User: What surface does this 66-residue minibinder cover on the CMP domain of the human DNA-binding protein SATB2?

Target: GLMIPVFCVVEQLDGSLEYDNREEHAEFVLVRKDVLFSQLVETALLALGYSHSSAAQAQGIIKLGRWNPLPLSYVTDAPDATVADMLQDVYHVVTLKIQLQS

Starting binder: MKEVEVTAIKDGKLIERVVLVPDDIPPLLANLLFRLIAAMGELESGRSATELMRDLIREIKEARNQ

Folding the sequences together gives this model.
């Protein structure tokens, strides 16, 4: 198909790191294979119904299975990499953690 | 099998390796997996980057079949 299912965990931070009032939402988001990897977080948030300004400010972390998570900016230096290039073979073990600023 | 050049940054230093990966592994994915290996501290284990890469690829493929 034209889409890759990406498991997204969206966390909204309200300014306290020790707070138990963090909100987390976990959903699979269908993302087109030809979306640029650099646009993955914004694309996913728009698909989940977040505002364009929230989507543009969010930061993402990729976690593969049991291994240490990586910031998305560290995952590749290739500006033309697509979501398919990076995730087509690994989406079954990927969690995209998205942190919204509040 | 093919050779892929991979890079990571550890302790502020650029680490470059050539690894052998199966032909069906895109080079961009190979580089991502190498950066994961470096982040886990596995490059200090005494095992080669190719061995670590093969083990990681096998684990990913096994998880896909579950």
């Amino acid at each position: 198909g034209l889409m890759i299912p990406v498991f997204c965990v969206v966390e909204q931070l309200d300014g306290s790191l020790e707070y138990d009032n963090r909100e987390e939402h976990a959903e699979f988001v269908l993302v087109r294979k030809d979306v640029l990897f650099s646009q993955l977080v914004e694309t996913a948030l728009l698909a989940l119904g977040y505002s364009h300004s929230s989507a543009a400010q969010a930061q993402g972390i990729i976690k593969l299975g049991r291994w240490n998570p990586l910031p998305l900016s560290y995952v590749t230096d290739a500006p033309d990499a697509t979501v398919a290039d990076m995730l087509q073979d690994v989406y079954h073990v990927v969690t995209l953690k998205i942190q919204l600023q509040s | 099998m093919k050779e892929v050049e991979v890079t990571a940054i550890k302790d502020g230093k650029l680490i470059e390796r050539v690894v052998l990966v199966p032909d069906d592994i895109p080079p961009l994915l190979a580089n991502l997996l190498f950066r994961l290996i470096a982040a886990m501290g596995e490059l200090e284990s005494g095992r080669s980057a190719t061995e670590l890469m093969r083990d990681l690829i096998r684990e990913i493929k096994e998880a896909r079949n579950q």

Reply: It covers a hydrophobic patch that includes the target's Leu64, Trp67, Val75, Met86 and Val90, bordered by polar and charged residues. Two binder helices supply most of the contacts. All structures and binding effects here are computed, and none has been tested experimentally.

User: What does changing the binder's methionine 40 to tryptophan do to target engagement?

Reply: Probably nothing, so the start remains the running best. Both side chains reach from the first helix to the target's Trp67 and Asn68, and the larger ring finds no new partner.

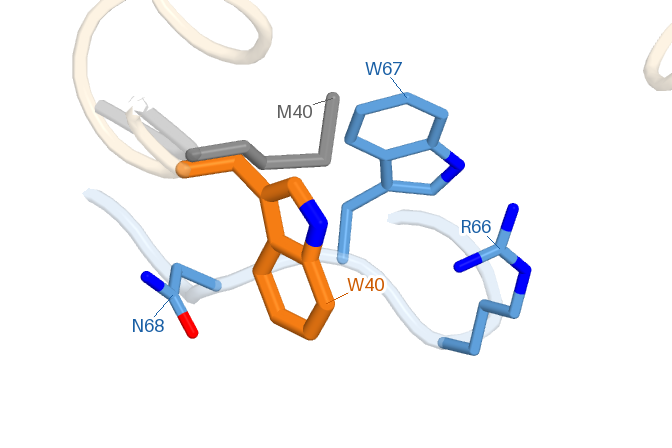
Methionine 40 to tryptophan near the target's Trp67 and Asn68, with the old side chain gray, the new one orange and target residues blue. The close-ups each come from a single predicted structure, whose polar contacts are dashed; the text goes by what most predictions agree on, which may be fewer bonds.

User: True or false: leucine 29 to histidine would favor binding.

Reply: False; predicted binding is far weaker. This first-helix leucine rests against the target's Val90, and with histidine the binder cannot be placed reliably. A polar ring may suit that hydrophobic spot poorly.

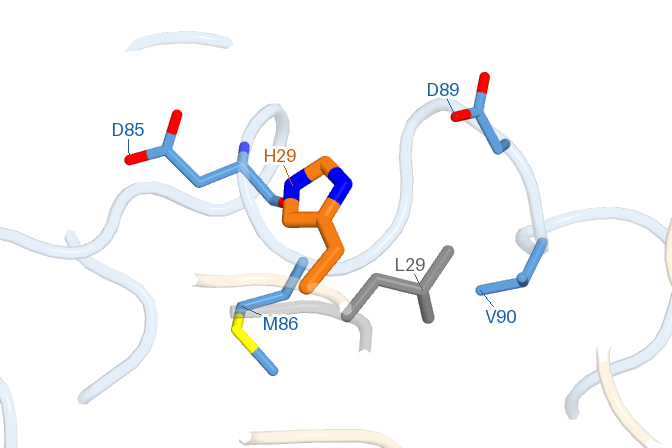
Leucine 29 to histidine, with the target's Met86, Asp89 and Val90.

User: Is binding lower or higher after isoleucine 9 to phenylalanine?

Reply: Lower, as modeled. This strand residue keeps its backbone hydrogen bond to the target's Tyr74 and now also leans against it, while binder Leu28 loses the target's Ala81. These contacts do not clearly explain the decline.

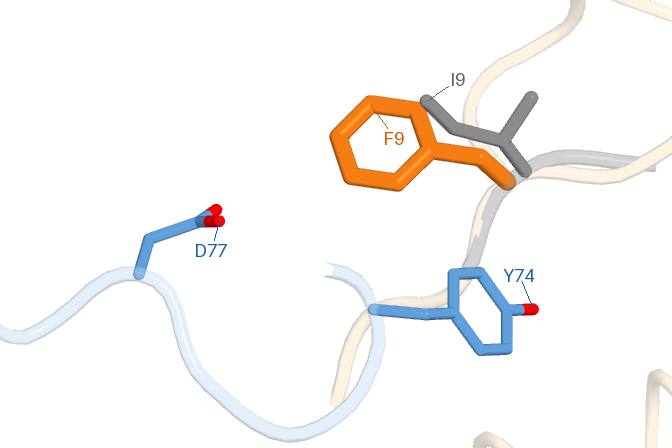
Isoleucine 9 to phenylalanine, with the target's Tyr74 and Asp77.

User: Predict the consequence of proline 26 to tyrosine.

Reply: Probably much weaker engagement. The loop proline only grazes the target's Asp89, whereas tyrosine lies against Asp85. Binder Ile9 and Arg35 lose their hydrogen bonds to the target's Tyr74, suggesting that the bulky ring shifts the binder.

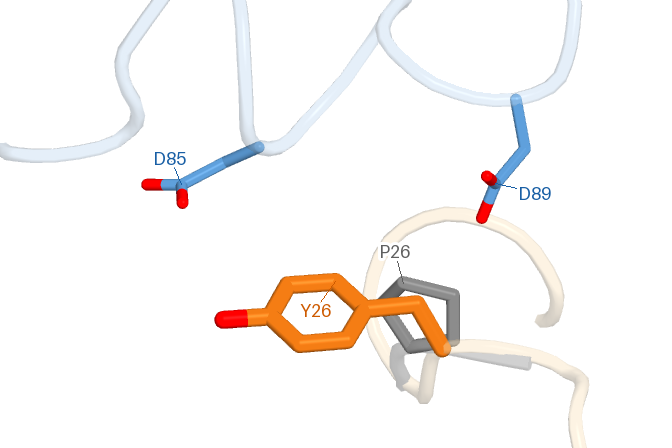
Proline 26 to tyrosine, with the target's Asp85 and Asp89.

User: True or false: leucine 32 to tryptophan would favor binding.

Reply: True; the predicted gain is large, and this variant becomes the running best. From the first helix, leucine touches the target's Val75 and Met86. Tryptophan keeps both and reaches Ile62, Leu64, Leu87 and Val90, apparently filling a hydrophobic pocket that leucine leaves partly empty.

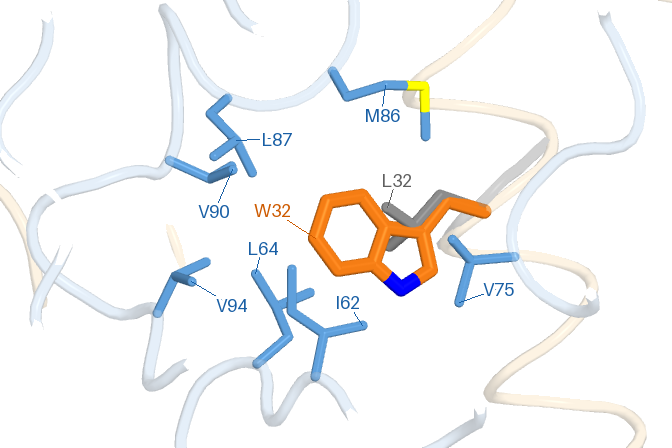
Leucine 32 to tryptophan, with the target's Ile62, Leu64, Val75, Met86, Leu87 and Val90.

User: Is binding lower or higher after tryptophan 32 to phenylalanine?

Reply: Neither; it is predicted to be essentially the same, so tryptophan stays. Phenylalanine retains the target's Ile62, Leu64, Val75 and Met86, trading Leu87 and Val90 for Leu70. Either aromatic ring seems to fill the pocket adequately.

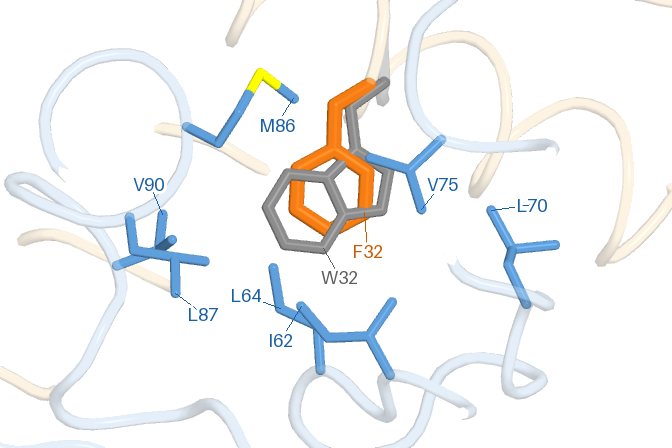
Tryptophan 32 to phenylalanine, with the target's Ile62, Leu64, Leu70, Val75 and Met86.

User: What do you expect from proline 26 to lysine?

Reply: Probably no change in engagement, and proline stays. In the running best, proline contacts the target's Asp89. Lysine forms a salt bridge with that residue and touches Asp85, but the charge pairing may only repay the cost of shedding water.

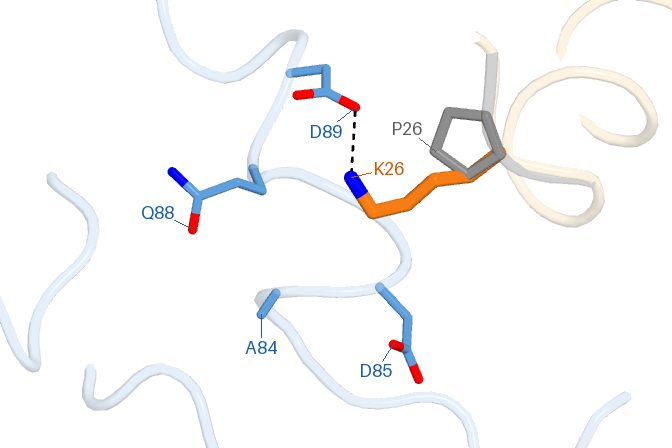
Proline 26 to lysine, with the target's Asp85 and Asp89.

User: True or false: relative to the running best, leucine 29 to tyrosine would favor binding.

Reply: False; it is expected to disfavor binding strongly. Tyrosine still meets the target's Val90, but binder Trp32 loses its own contact there. The larger, more polar side chain may disturb packing beside the pocket.

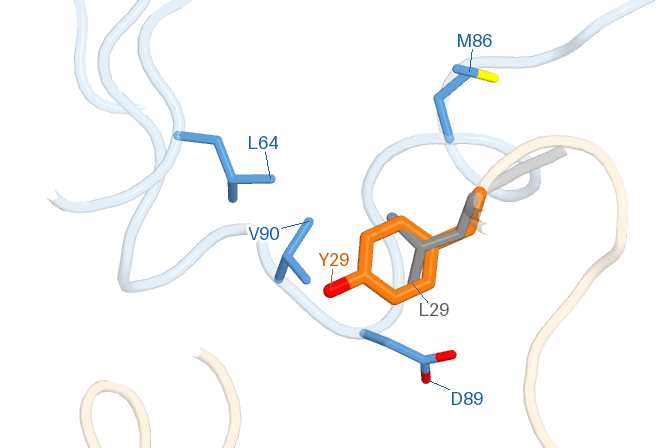
Leucine 29 to tyrosine, with the target's Leu64, Met86 and Val90.

User: Is binding lower or higher after tryptophan 32 to lysine?

Reply: Far lower, by prediction. Tryptophan sits among the target's hydrophobic side chains, while the lysine variant has no dependable bound arrangement. Losing the ring and burying a charge would both plausibly be costly.

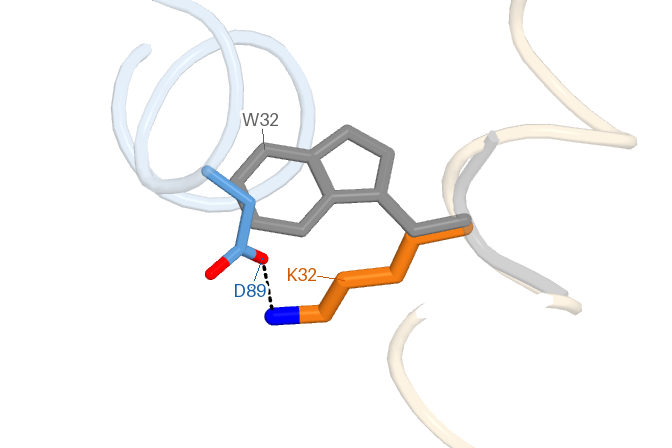
Tryptophan 32 to lysine, with the old binder overlaid on the new pose and the target's Asp89 drawn.

User: Predict the effect of leucine 28 to tryptophan.

Reply: Probably much weaker engagement. This first-helix leucine fits against the target's Ala81, Asp85 and Met86. Tryptophan may be too bulky there, though the variant's placement is too uncertain to show a cause.

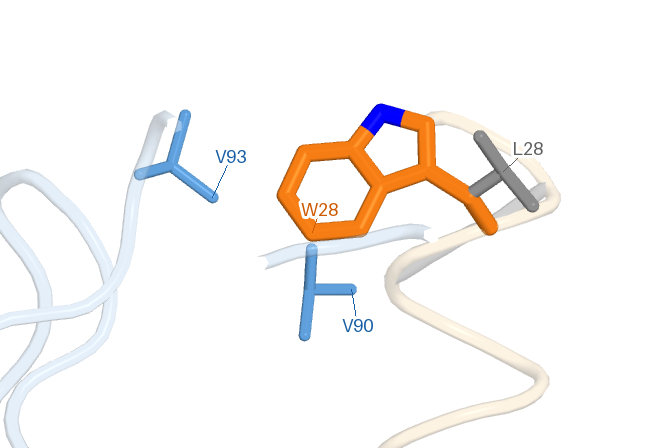
Leucine 28 to tryptophan, with the old binder overlaid on the new pose and the target's Val90 and Val93 drawn.

User: True or false: leucine 36 to methionine would favor binding.

Reply: False; computed binding is about the same, so the change is not kept. Leucine, on the first helix, touches the target's Leu64 and Leu70. The flexible methionine also reaches Trp67, without evident benefit.

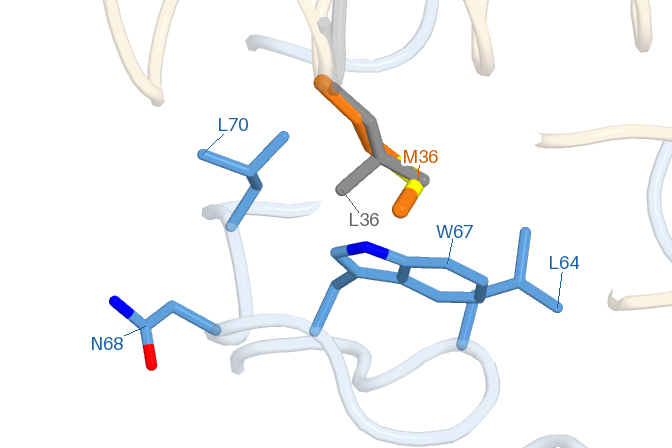
Leucine 36 to methionine, with the target's Leu64, Trp67 and Leu70.

User: Is binding lower or higher after leucine 36 to isoleucine?

Reply: Neither, as predicted, and the running best stands. Isoleucine keeps the target's Leu64 and exchanges Leu70 for Trp67, seemingly an even trade of hydrophobic contacts.

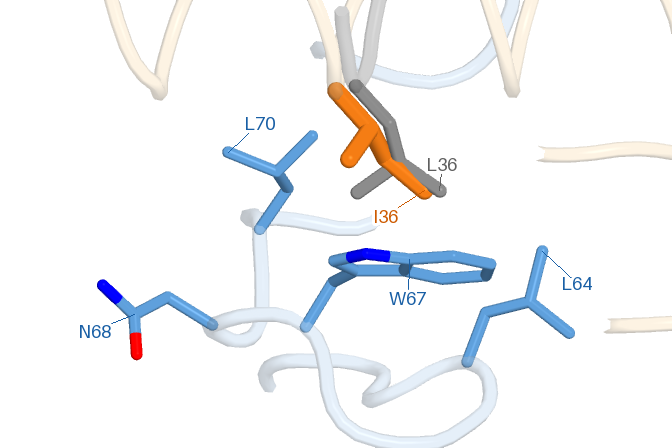
Leucine 36 to isoleucine, with the target's Leu64, Trp67 and Leu70.

User: What follows for engagement from methionine 40 to asparagine?

Reply: It is predicted to strengthen, and the change joins Trp32 in the running best. Methionine at this stage touches only the target's Trp67. Asparagine keeps that contact and hydrogen bonds to both the backbone and side chain of the target's Asn68. Its short amide, able to donate and accept hydrogen bonds, appears well matched to this loop.

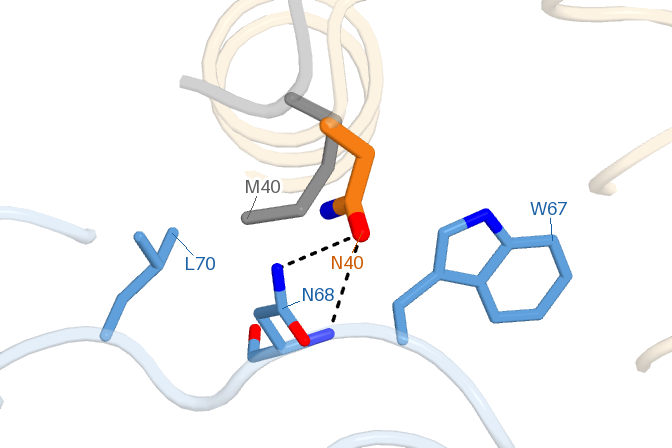
Methionine 40 to asparagine, with the target's Trp67 and Asn68.

User: True or false: alanine 39 to valine would favor binding.

Reply: False; modeled binding is essentially unaffected, so alanine stays. Valine firms up a marginal contact between the first helix and the target's Leu70. However, binder Ile9 loses its hydrogen bond to the target's Tyr74, and binder Asn40 its bond to the target's Asn68 backbone, perhaps canceling the gain.

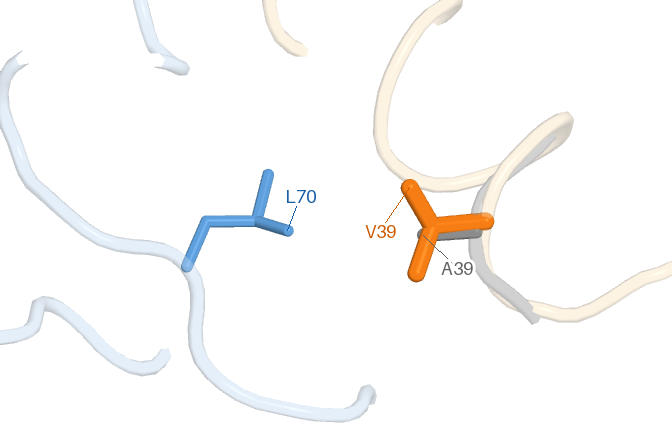
Alanine 39 to valine, with the target's Leu70.

User: Is binding lower or higher after leucine 36 to valine?

Reply: Slightly higher in the prediction, and valine is carried forward. Leucine here touches the target's Leu64, Trp67 and Leu70, and valine only Trp67. Meanwhile, binder Trp32, Leu33 and Ile60 gain the target's Val94, Leu64 and Val93, respectively. The smaller side chain may let its neighbors settle closer.

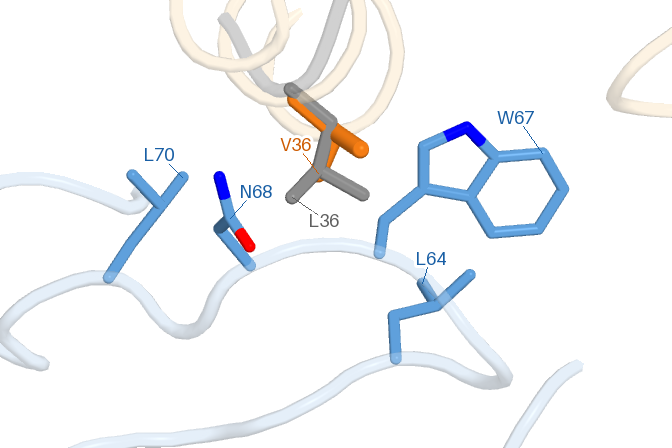
Leucine 36 to valine, with the target's Leu64, Trp67 and Leu70.

User: Predict the consequence of leucine 28 to tryptophan in this running best.

Reply: Probably much weaker engagement again. Tryptophan keeps leucine's contacts with the target's Asp85 and Met86 and adds a hydrogen bond to the Asp85 backbone. Binder Arg64 moves its hydrogen bonding from the target's Asp89 to His92. Bulk remains a possible cause, but these contacts do not explain so large a loss.

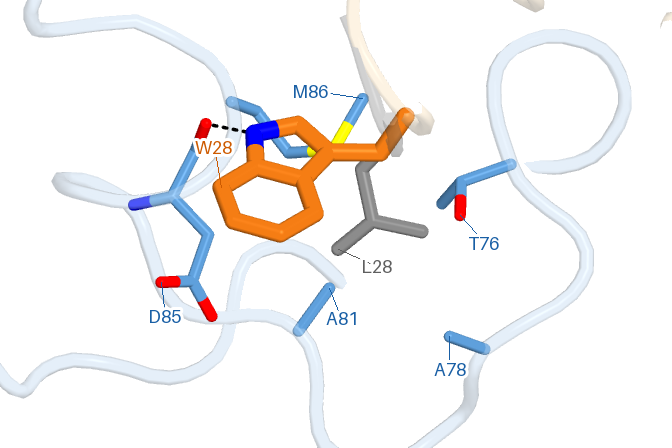
Leucine 28 to tryptophan, with the target's Ala81, Asp85 and Met86.

User: True or false: alanine 38 to valine would favor binding.

Reply: False; expected binding is about the same, and alanine stays. Neither side chain makes a lasting target contact from this first-helix position, so the extra bulk presumably has nothing to grip.

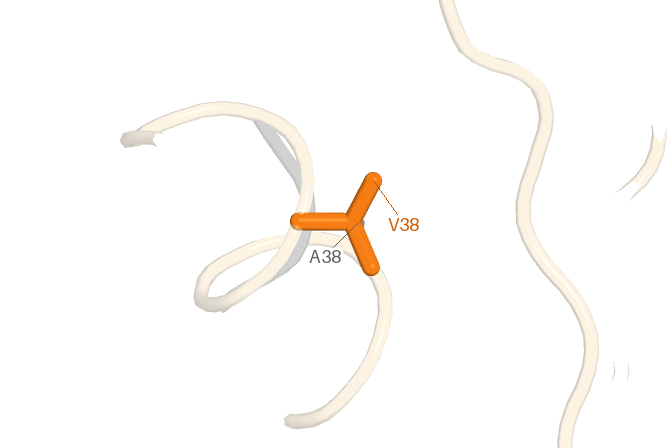
Alanine 38 to valine, with no target residue near enough to draw.

User: Which design is best overall?

Reply: The variant combining leucine 32 to tryptophan, methionine 40 to asparagine and leucine 36 to valine. It is predicted to bind far better than the start, with a confidently modeled interface.

Final binder: MKEVEVTAIKDGKLIERVVLVPDDIPPLLANWLFRVIAANGELESGRSATELMRDLIREIKEARNQ

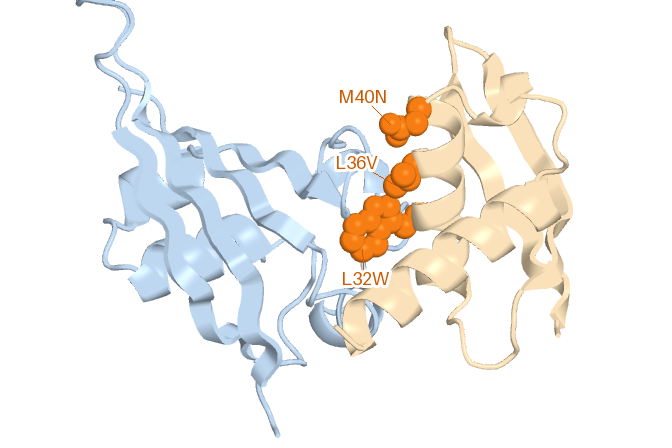
The whole final complex, with the target pale blue, the binder pale orange and side chains that differ from the start as orange spheres.

User: What does this target want from a binder?

Reply: Above all, the predictions favor an aromatic side chain at binder position 32, tryptophan or phenylalanine, in the pocket around the target's Ile62, Leu64, Val75 and Met86. They also favor asparagine at 40, hydrogen bonding to the target's Asn68, and slightly prefer valine to larger hydrophobic residues at 36.

Binder Leu28 and Leu29 are best retained against the target's Met86 and Val90. Around this core, binder Ile9 and Arg35 hydrogen bond to the target's Tyr74, while binder Arg35 and Glu59 form salt bridges with the target's Asp77 and Arg66. Binder Leu56 and Ile60 add hydrophobic contacts from the second helix, although no variant changes that helix or Arg35.

The predictions argue against lysine at 32, histidine or tyrosine at 29, tryptophan at 28, tyrosine at 26 and, less strongly, phenylalanine at 9. Among the positions tried, they reward a ring only where a pocket can receive it.